The target is phospholipid-metabolizing enzyme A-C1 from a scallop (Pectinidae), or possibly one domain of it: MKGFFRKIKGSLECFSASSTDLSKSLSCVESIRSQRARIERSLRKRKRGDMIKMIRKGFLHYAIYIGRDKIVDLVADNGGEVSSRNLYETVGDSECAIDNYLDEQRSPYSKRRVVQRALLSIADQHIYSLGTYNCEHFATWCRYGYKCCHQPCEVAAMFGAISESSLSSS

The starting binder is a nanobody: DVQLQESGGGLVQAGGSLRLSCAASGSISSFLAVGWWRQAPGKEREFVARIYKSGNIKLADSVKGRFTISIDSAENTLALQMNRLKPEDTAVYYCFAISNYLYWGQGTQVTVSS

Predicted structure:
Amino acid sequence: MKGFFRKIKGSLECFSASSTDLSKSLSCVESIRSQRARIERSLRKRKRGDMIKMIRKGFLHYAIYIGRDKIVDLVADNGGEVSSRNLYETVGDSECAIDNYLDEQRSPYSKRRVVQRALLSIADQHIYSLGTYNCEHFATWCRYGYKCCHQPCEVAAMFGAISESSLSSS
Amino acid sequence: DVQLQESGGGLVQAGGSLRLSCAASGSISSFLAVGWWRQAPGKEREFVARIYKSGNIKLADSVKGRFTISIDSAENTLALQMNRLKPEDTAVYYCFAISNYLYWGQGTQVTVSS
């Protein structure tokens, strides 16, 4: 099944039917290709089960890479939801890196188990407490079985629904 | 790669029943999880039900008591029995399966008329 169950609007700025809009669409396609090349350079060594860090405005977003240019992450939408998304669309314009920052302190699960923990979280509709459980907690739980967040949890968990004032305490 | 095919969708009056089936190209009982999501026009997708390989079942609160999920090992199918259907159950229903990847079916339309 192509297309996921939600409308994907992150790349809509490139779609048009007019000749003027076609020229903009071609420019957008070249910009997207440059963005993908940058992402590939940053994530070239990625493997299934890696934590992918994305530097957003005012917080860090974490996801689990599951292969085939797909990730699984927890987002604040609809009170907290775990879903599988395209890697490049999710990273967008953000700087990104592979960031398995607990590997030296904790033994990660096998690649297979990390990916299965991430994917099985999609199969369950959990009520996530976004005040105490965010995208970084989800990613570290998948990889290590241990929830950790080394950024201000309030910022990461509630960024989509919270004003800029919540970001000032980071 | 896993192929999933839904069947059994259609038009039914409120209060009626439908049974959806999902056939898999491999053994349905071998997946870590199988289940159903749905999406109504203009709405976000919604979890419906899943069954783990262990037999553990979860249903969304909105369908609990009305829907039953099961695996038919003899037919190698996942089923969703939907009873006491309401107009708000109108959606495209998607079968999913989890192993090393997440696989989706093509979807089957369920329309509940008032």

The site centres on a helical stretch of the target, where Leu119, Leu120, Ile122 and Ala123 form a hydrophobic patch. Arg112 and Gln116 lie toward one end, Asp124 and Gln125 at the other, and nearby loops supply Arg48 and Arg68. Residues are numbered sequentially along each chain, not by an antibody scheme. Every structure and binding outcome here comes from computation rather than experiment.

## Design 1: Leu102 to Gly

The starting nanobody is the current lead. Its CDR3 residue Leu102, which rests against the target's Ile122, becomes glycine. Predicted affinity falls sharply, and the mutation is dropped. No reliable binding pose emerges, so there are no new contacts to inspect. Glycine removes a hydrophobic side chain and loosens the backbone, and either could be responsible.

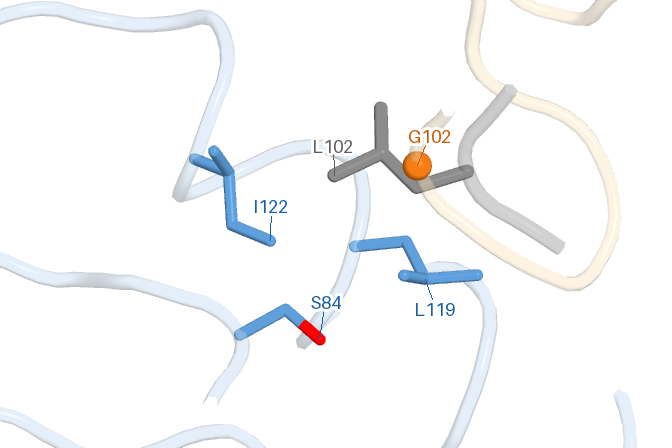
Leu102 to Gly near the target's Leu119 and Ile122, with the old side chain in gray, the new residue in orange and target residues in blue. The close-ups each come from a single predicted structure, whose polar contacts are dashed; the discussion ignores those that don't recur across predictions.

## Design 2: Ala33 to Tyr

Ala33 in CDR1, which only grazes the target's Leu120 and Ala123, becomes tyrosine. The design ranks far worse and is set aside. It cannot be placed on the target with confidence, perhaps because a large ring has no room so close to the helix.

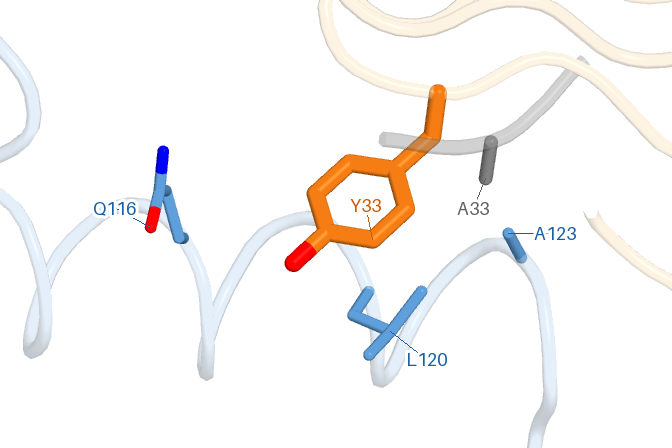
Ala33 to Tyr, with the target's Gln116, Leu120 and Ala123.

## Design 3: Leu32 to Asn, Asn100 to Gln

Leu32 in CDR1 lies against the target's Gln116, and Asn100 in CDR3 has a backbone hydrogen bond with the target's Arg48. With asparagine and glutamine in their places, the nanobody is predicted to bind far worse, so the lead stands. The pose is uncertain. Lost hydrophobic packing at 32 or a poorly fitting longer amide at 100 could explain the result.

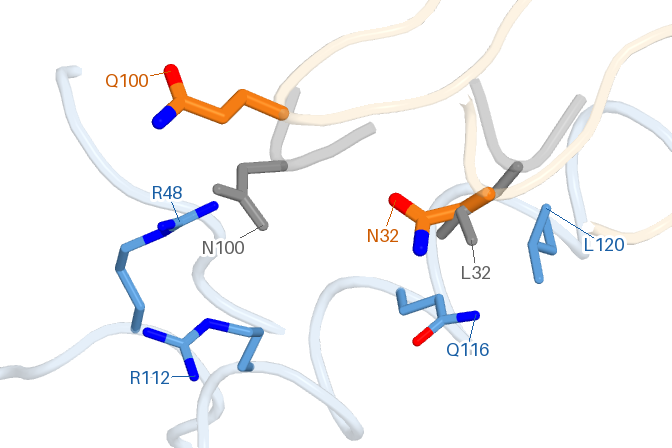
Leu32 to Asn and Asn100 to Gln, with the target's Arg48, Arg112, Gln116 and Leu120.

## Design 4: Ser54 to Asp

Aspartate replaces Ser54, a CDR2 residue with no lasting contact to the target. The mutation is predicted to be neutral and is not kept. Asp54 finds no partner either, which suggests that the charge is too distant to matter.

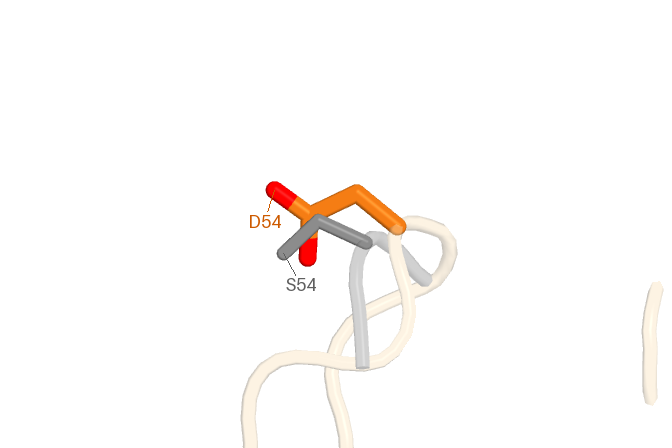
Ser54 to Asp, with no target residue near enough to be drawn.

## Design 5: Tyr101 to Gln

Tyr101 in CDR3, which leans on the target's Arg48 and Arg68, becomes glutamine. This is expected to hurt, and tyrosine stays. The variant has no dependable pose. Aromatic rings pair well with arginine's flat, charged end, and a small amide is probably a poor substitute.

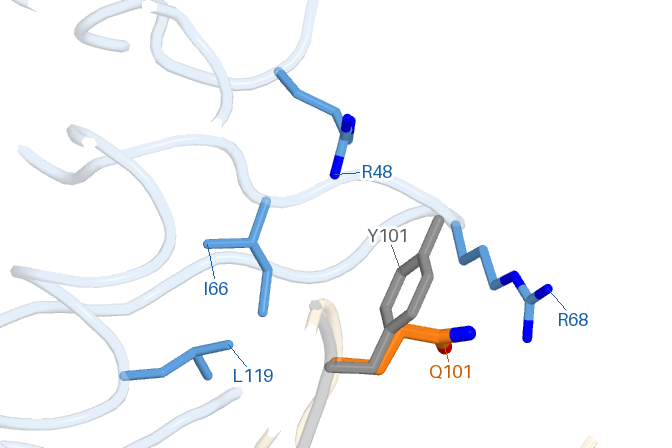
Tyr101 to Gln, with the target's Arg48, Ile66, Arg68 and Leu119.

## Design 6: Phe96 to Val

Phe96, at the start of CDR3, contacts the target's Ala123. Changing it to valine is predicted to be strongly deleterious, and the lead is unchanged. No convincing complex results. Valine is short and branches next to the backbone, so it may leave a gap or support the loop badly.

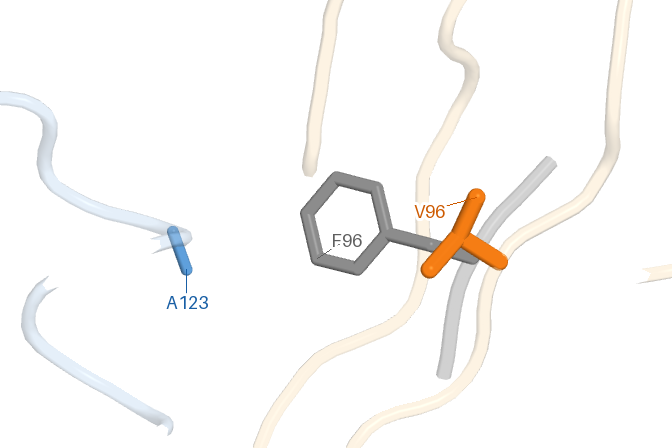
Phe96 to Val, with the target's Ala123.

## Design 7: Tyr52 to Phe

Tyr52 in CDR2 sits against the target's Leu120 and hydrogen-bonds to its Asp124. Phenylalanine keeps the ring and omits the hydroxyl. Predicted affinity rises, and this becomes the current lead.

Phe52 packs against both target residues, while the binder's Lys58 gains a salt bridge with Asp124. A buried hydroxyl must shed water, and its hydrogen bond may not repay that cost. Removing it may also free Asp124 for a charged partner.

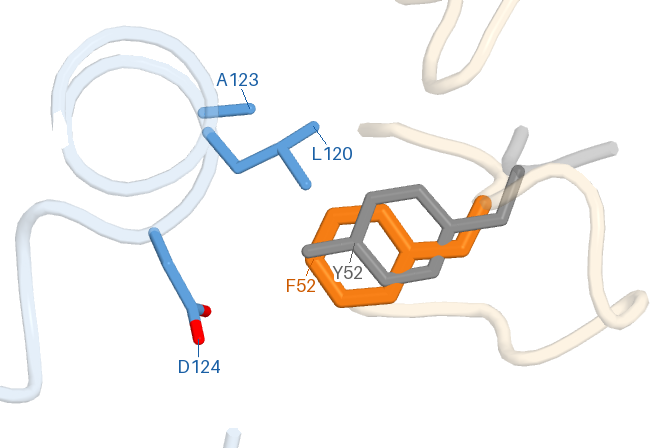
Tyr52 to Phe, with the target's Leu120, Ala123 and Asp124.

## Design 8: Leu32 to Val, Tyr101 to Leu

Valine replaces Leu32, which touches the target's Gln116. Leucine replaces Tyr101, which in the current lead hydrogen-bonds to the target's Arg48 and lies against both it and Arg68. The pair ranks far worse and is discarded. Its pose is unresolved. Losing the ring at 101 would fit Design 5, but the shorter side chain at 32 may also contribute.

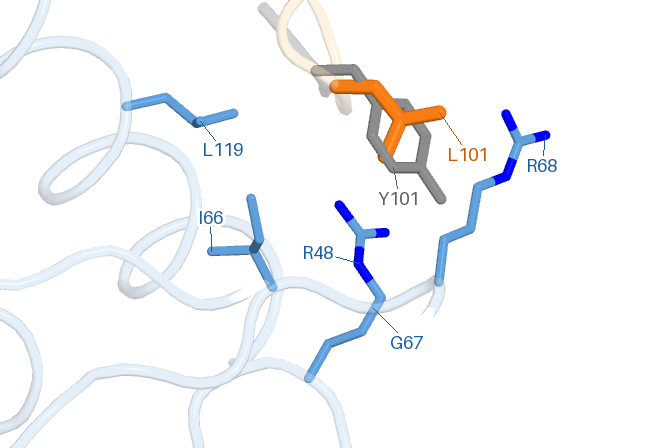
Tyr101 to Leu, with target residues including Arg48 and Arg68.

## Design 9: Asn100 to Asp

Asn100, linked to the target's Arg48 by a backbone hydrogen bond, becomes aspartate, which has a similar shape and a negative charge. The design is predicted to bind better and takes the lead, carrying Phe52 with it.

Asp100 keeps the same bond, so direct contacts do not explain the gain. Attraction to the target's nearby Arg48 and Arg112 is a plausible cause.

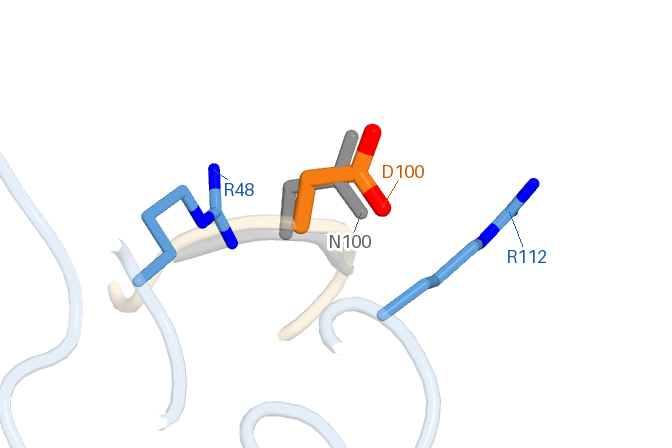
Asn100 to Asp, with the target's Arg48 and Arg112.

## Design 10: Ser99 to Asp

The neighbouring Ser99, which just brushes the target's Gln116 and Leu119, also becomes aspartate. Predicted affinity is about the same, so the current lead keeps serine. Asp99 makes the same marginal contacts and apparently has no positive partner to engage.

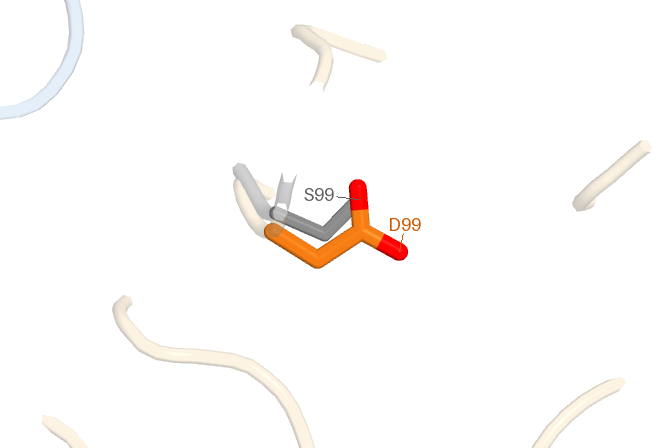
Ser99 to Asp, with no target residue within drawing distance.

## Design 11: Phe52 to Glu, Tyr101 to Phe

Glutamate replaces Phe52, which rests on the target's Asp124. Phenylalanine replaces Tyr101, which hydrogen-bonds to the target's Arg48 and contacts its Arg48, Gly67 and Arg68. Together they are expected to hurt badly, and neither is kept.

The pose shifts. Glu52 scarcely reaches the target's Leu120, Phe101 meets Ile66 instead of Arg48, and the binder's Arg50 loses a hydrogen bond to the target backbone at Ala123. Repulsion between Glu52 and Asp124 is a reasonable suspicion, though the effects cannot be separated.

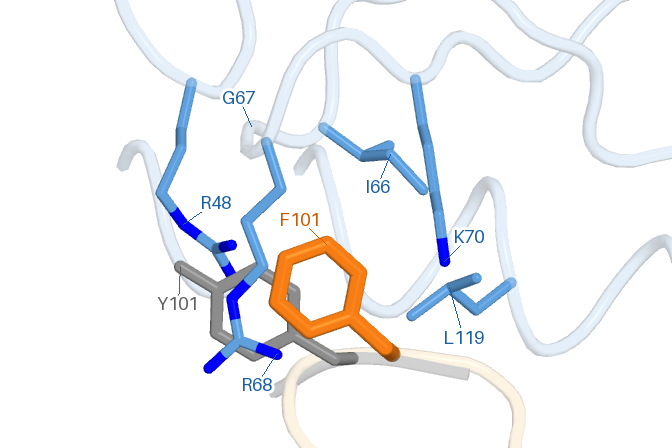
Tyr101 to Phe, with target residues including Arg48, Ile66, Gly67 and Arg68.

## Design 12: Phe96 to Leu, Ser99 to Asp

Phe96, in contact with the target's Ala123, becomes leucine, and Ser99, at the fringe of the target's Gln116 and Leu119, becomes aspartate. This design ranks better, and both mutations join the current lead.

Leu96 makes no consistent target contact, and Asp99 stays marginal. Elsewhere, the framework residues Trp37 and Phe47 gain packing against the target's Ala123 and Gln125, respectively, and the binder's Arg50 gains a hydrogen bond to the target backbone at Asp124. The binder's Lys58 loses its salt bridge with Asp124, and Tyr101 its hydrogen bond to Arg48.

Since Asp99 alone is predicted to be neutral, Leu96 appears to make the difference, at least alongside it. Leucine may let the framework settle closer to the helix while filling space that valine cannot.

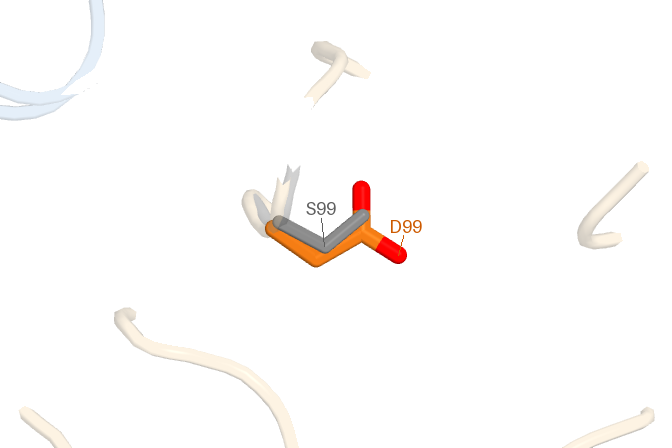
Ser99 to Asp, with no target residue close enough to appear.

## Design 13: Phe52 to Val, Tyr101 to Phe

Phe52 now covers the target's Leu120, Ala123 and Asp124, and Tyr101 lies against its Arg48 and Arg68. With valine at 52 and phenylalanine at 101, predicted affinity falls, and the lead stands.

Phe101 keeps the arginine contacts, but Val52 no longer engages the target. The binder's Ile98 loses its packing against Leu120, and the hydrogen bond to the Asp124 backbone passes from the binder's Arg50 to Lys58. These changes suggest that valine is too short, although a cost from the missing hydroxyl at 101 cannot be excluded.

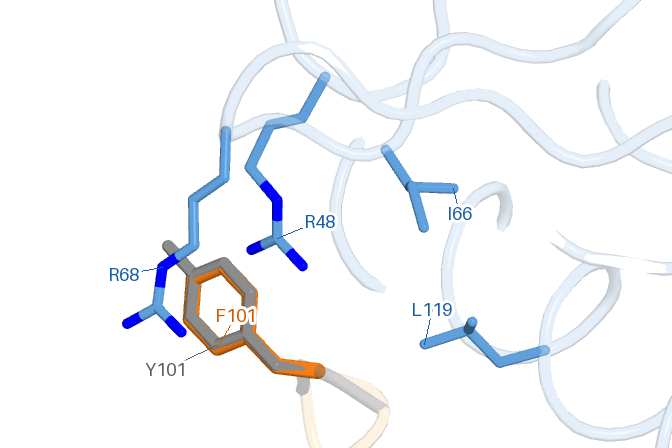
Tyr101 to Phe, with the target's Arg48, Ile66, Arg68 and Leu119.

## Design 14: Phe52 to Leu, Leu96 to Phe

Leucine replaces Phe52 over the target's Leu120, Ala123 and Asp124, while Leu96, which has no regular target partner, reverts to phenylalanine. The combination is predicted to be strongly deleterious and is dropped.

Leu52 only skims Leu120. Phe96 regains Ala123, and Tyr101 its hydrogen bond to Arg48, but the contacts that the binder's Trp37, Phe47 and Arg50 gain in Design 12 disappear. Both mutations may contribute, one by uncovering the helix and the other by holding the framework away.

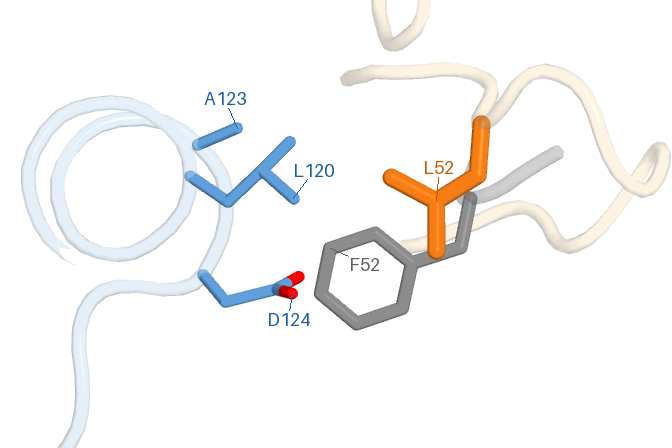
Phe52 to Leu, with the target's Leu120, Ala123 and Asp124.

## Design 15: Phe52 to Val, Ile98 to Phe

Phe52, spanning the target's Leu120, Ala123 and Asp124, becomes valine. Ile98 in CDR3, nestled against the target's Leu119 and Leu120, becomes phenylalanine. The nanobody is predicted to bind far worse, and the current lead holds.

No trustworthy pose is found. Valine probably leaves a gap, and a ring at 98 may crowd the helix, but neither effect is isolated.

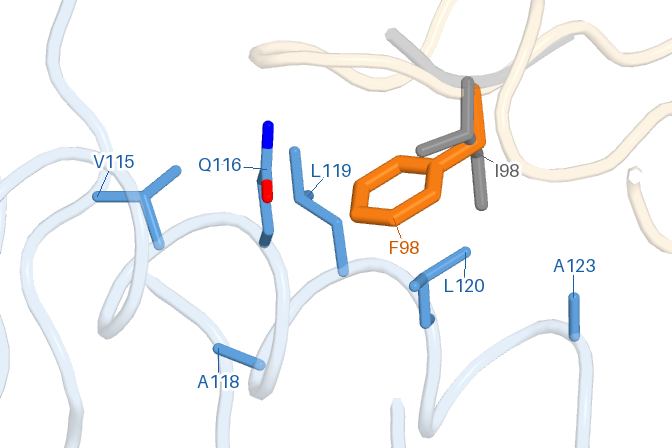
Ile98 to Phe laid onto the earlier design's pose, with target residues including Gln116, Leu119 and Leu120.

## The resulting nanobody

Design 12 is the best overall and ranks far better than the start. It carries Tyr52 to Phe, Phe96 to Leu, Ser99 to Asp and Asn100 to Asp: DVQLQESGGGLVQAGGSLRLSCAASGSISSFLAVGWWRQAPGKEREFVARIFKSGNIKLADSVKGRFTISIDSAENTLALQMNRLKPEDTAVYYCLAIDDYLYWGQGTQVTVSS

Its interface is predicted with confidence. Here Asp100 also forms a salt bridge with the target's Arg112 and a hydrogen bond to its Gln116, which supports the electrostatic reading of Design 9.

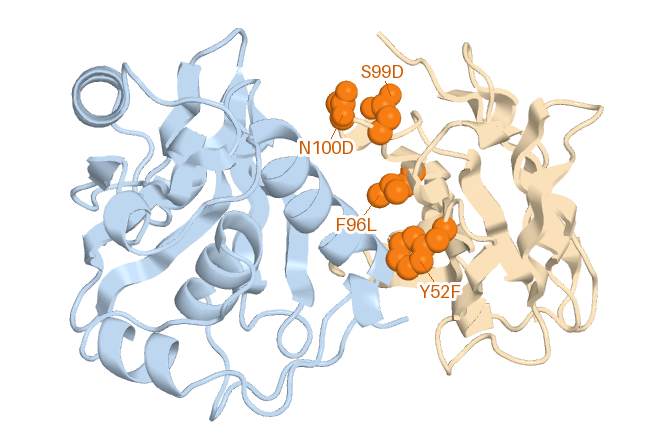
The whole final complex, with the target in pale blue, the binder in pale orange and side chains that differ from the start as orange spheres.

## What this target wants

The predictions favor close hydrophobic cover of the target helix from Leu119 to Ala123, supplied by the binder's Leu32, Trp37, Phe52, Ile98 and Leu102. Position 52 does best with an aromatic ring lacking a hydroxyl. At 96, leucine is preferred to phenylalanine or valine, apparently for its effect on neighbouring contacts.

Around this patch, the predictions favor partners suited to the target's charges. The binder's Asp100 meets Arg112, its Asp1 meets Arg68, its Arg50 meets Asp124, and the ring of its Tyr101 lies against Arg48 and Arg68. The binder's Phe47 and Lys58 hold the target's Gln125. Positions 1, 37, 47, 50 and 58 are never mutated, so their roles rest on modelled contacts alone.

Acidic residues at binder positions 54 and 99 are predicted to add little by themselves. The changes to avoid are a bulky ring at 33, valine at 96, glutamine at 101 and glycine at 102. On the weaker evidence of paired mutations, the predictions also discourage a non-aromatic residue at 52, leucine at 101, a shorter or polar residue at 32, and a ring at 98.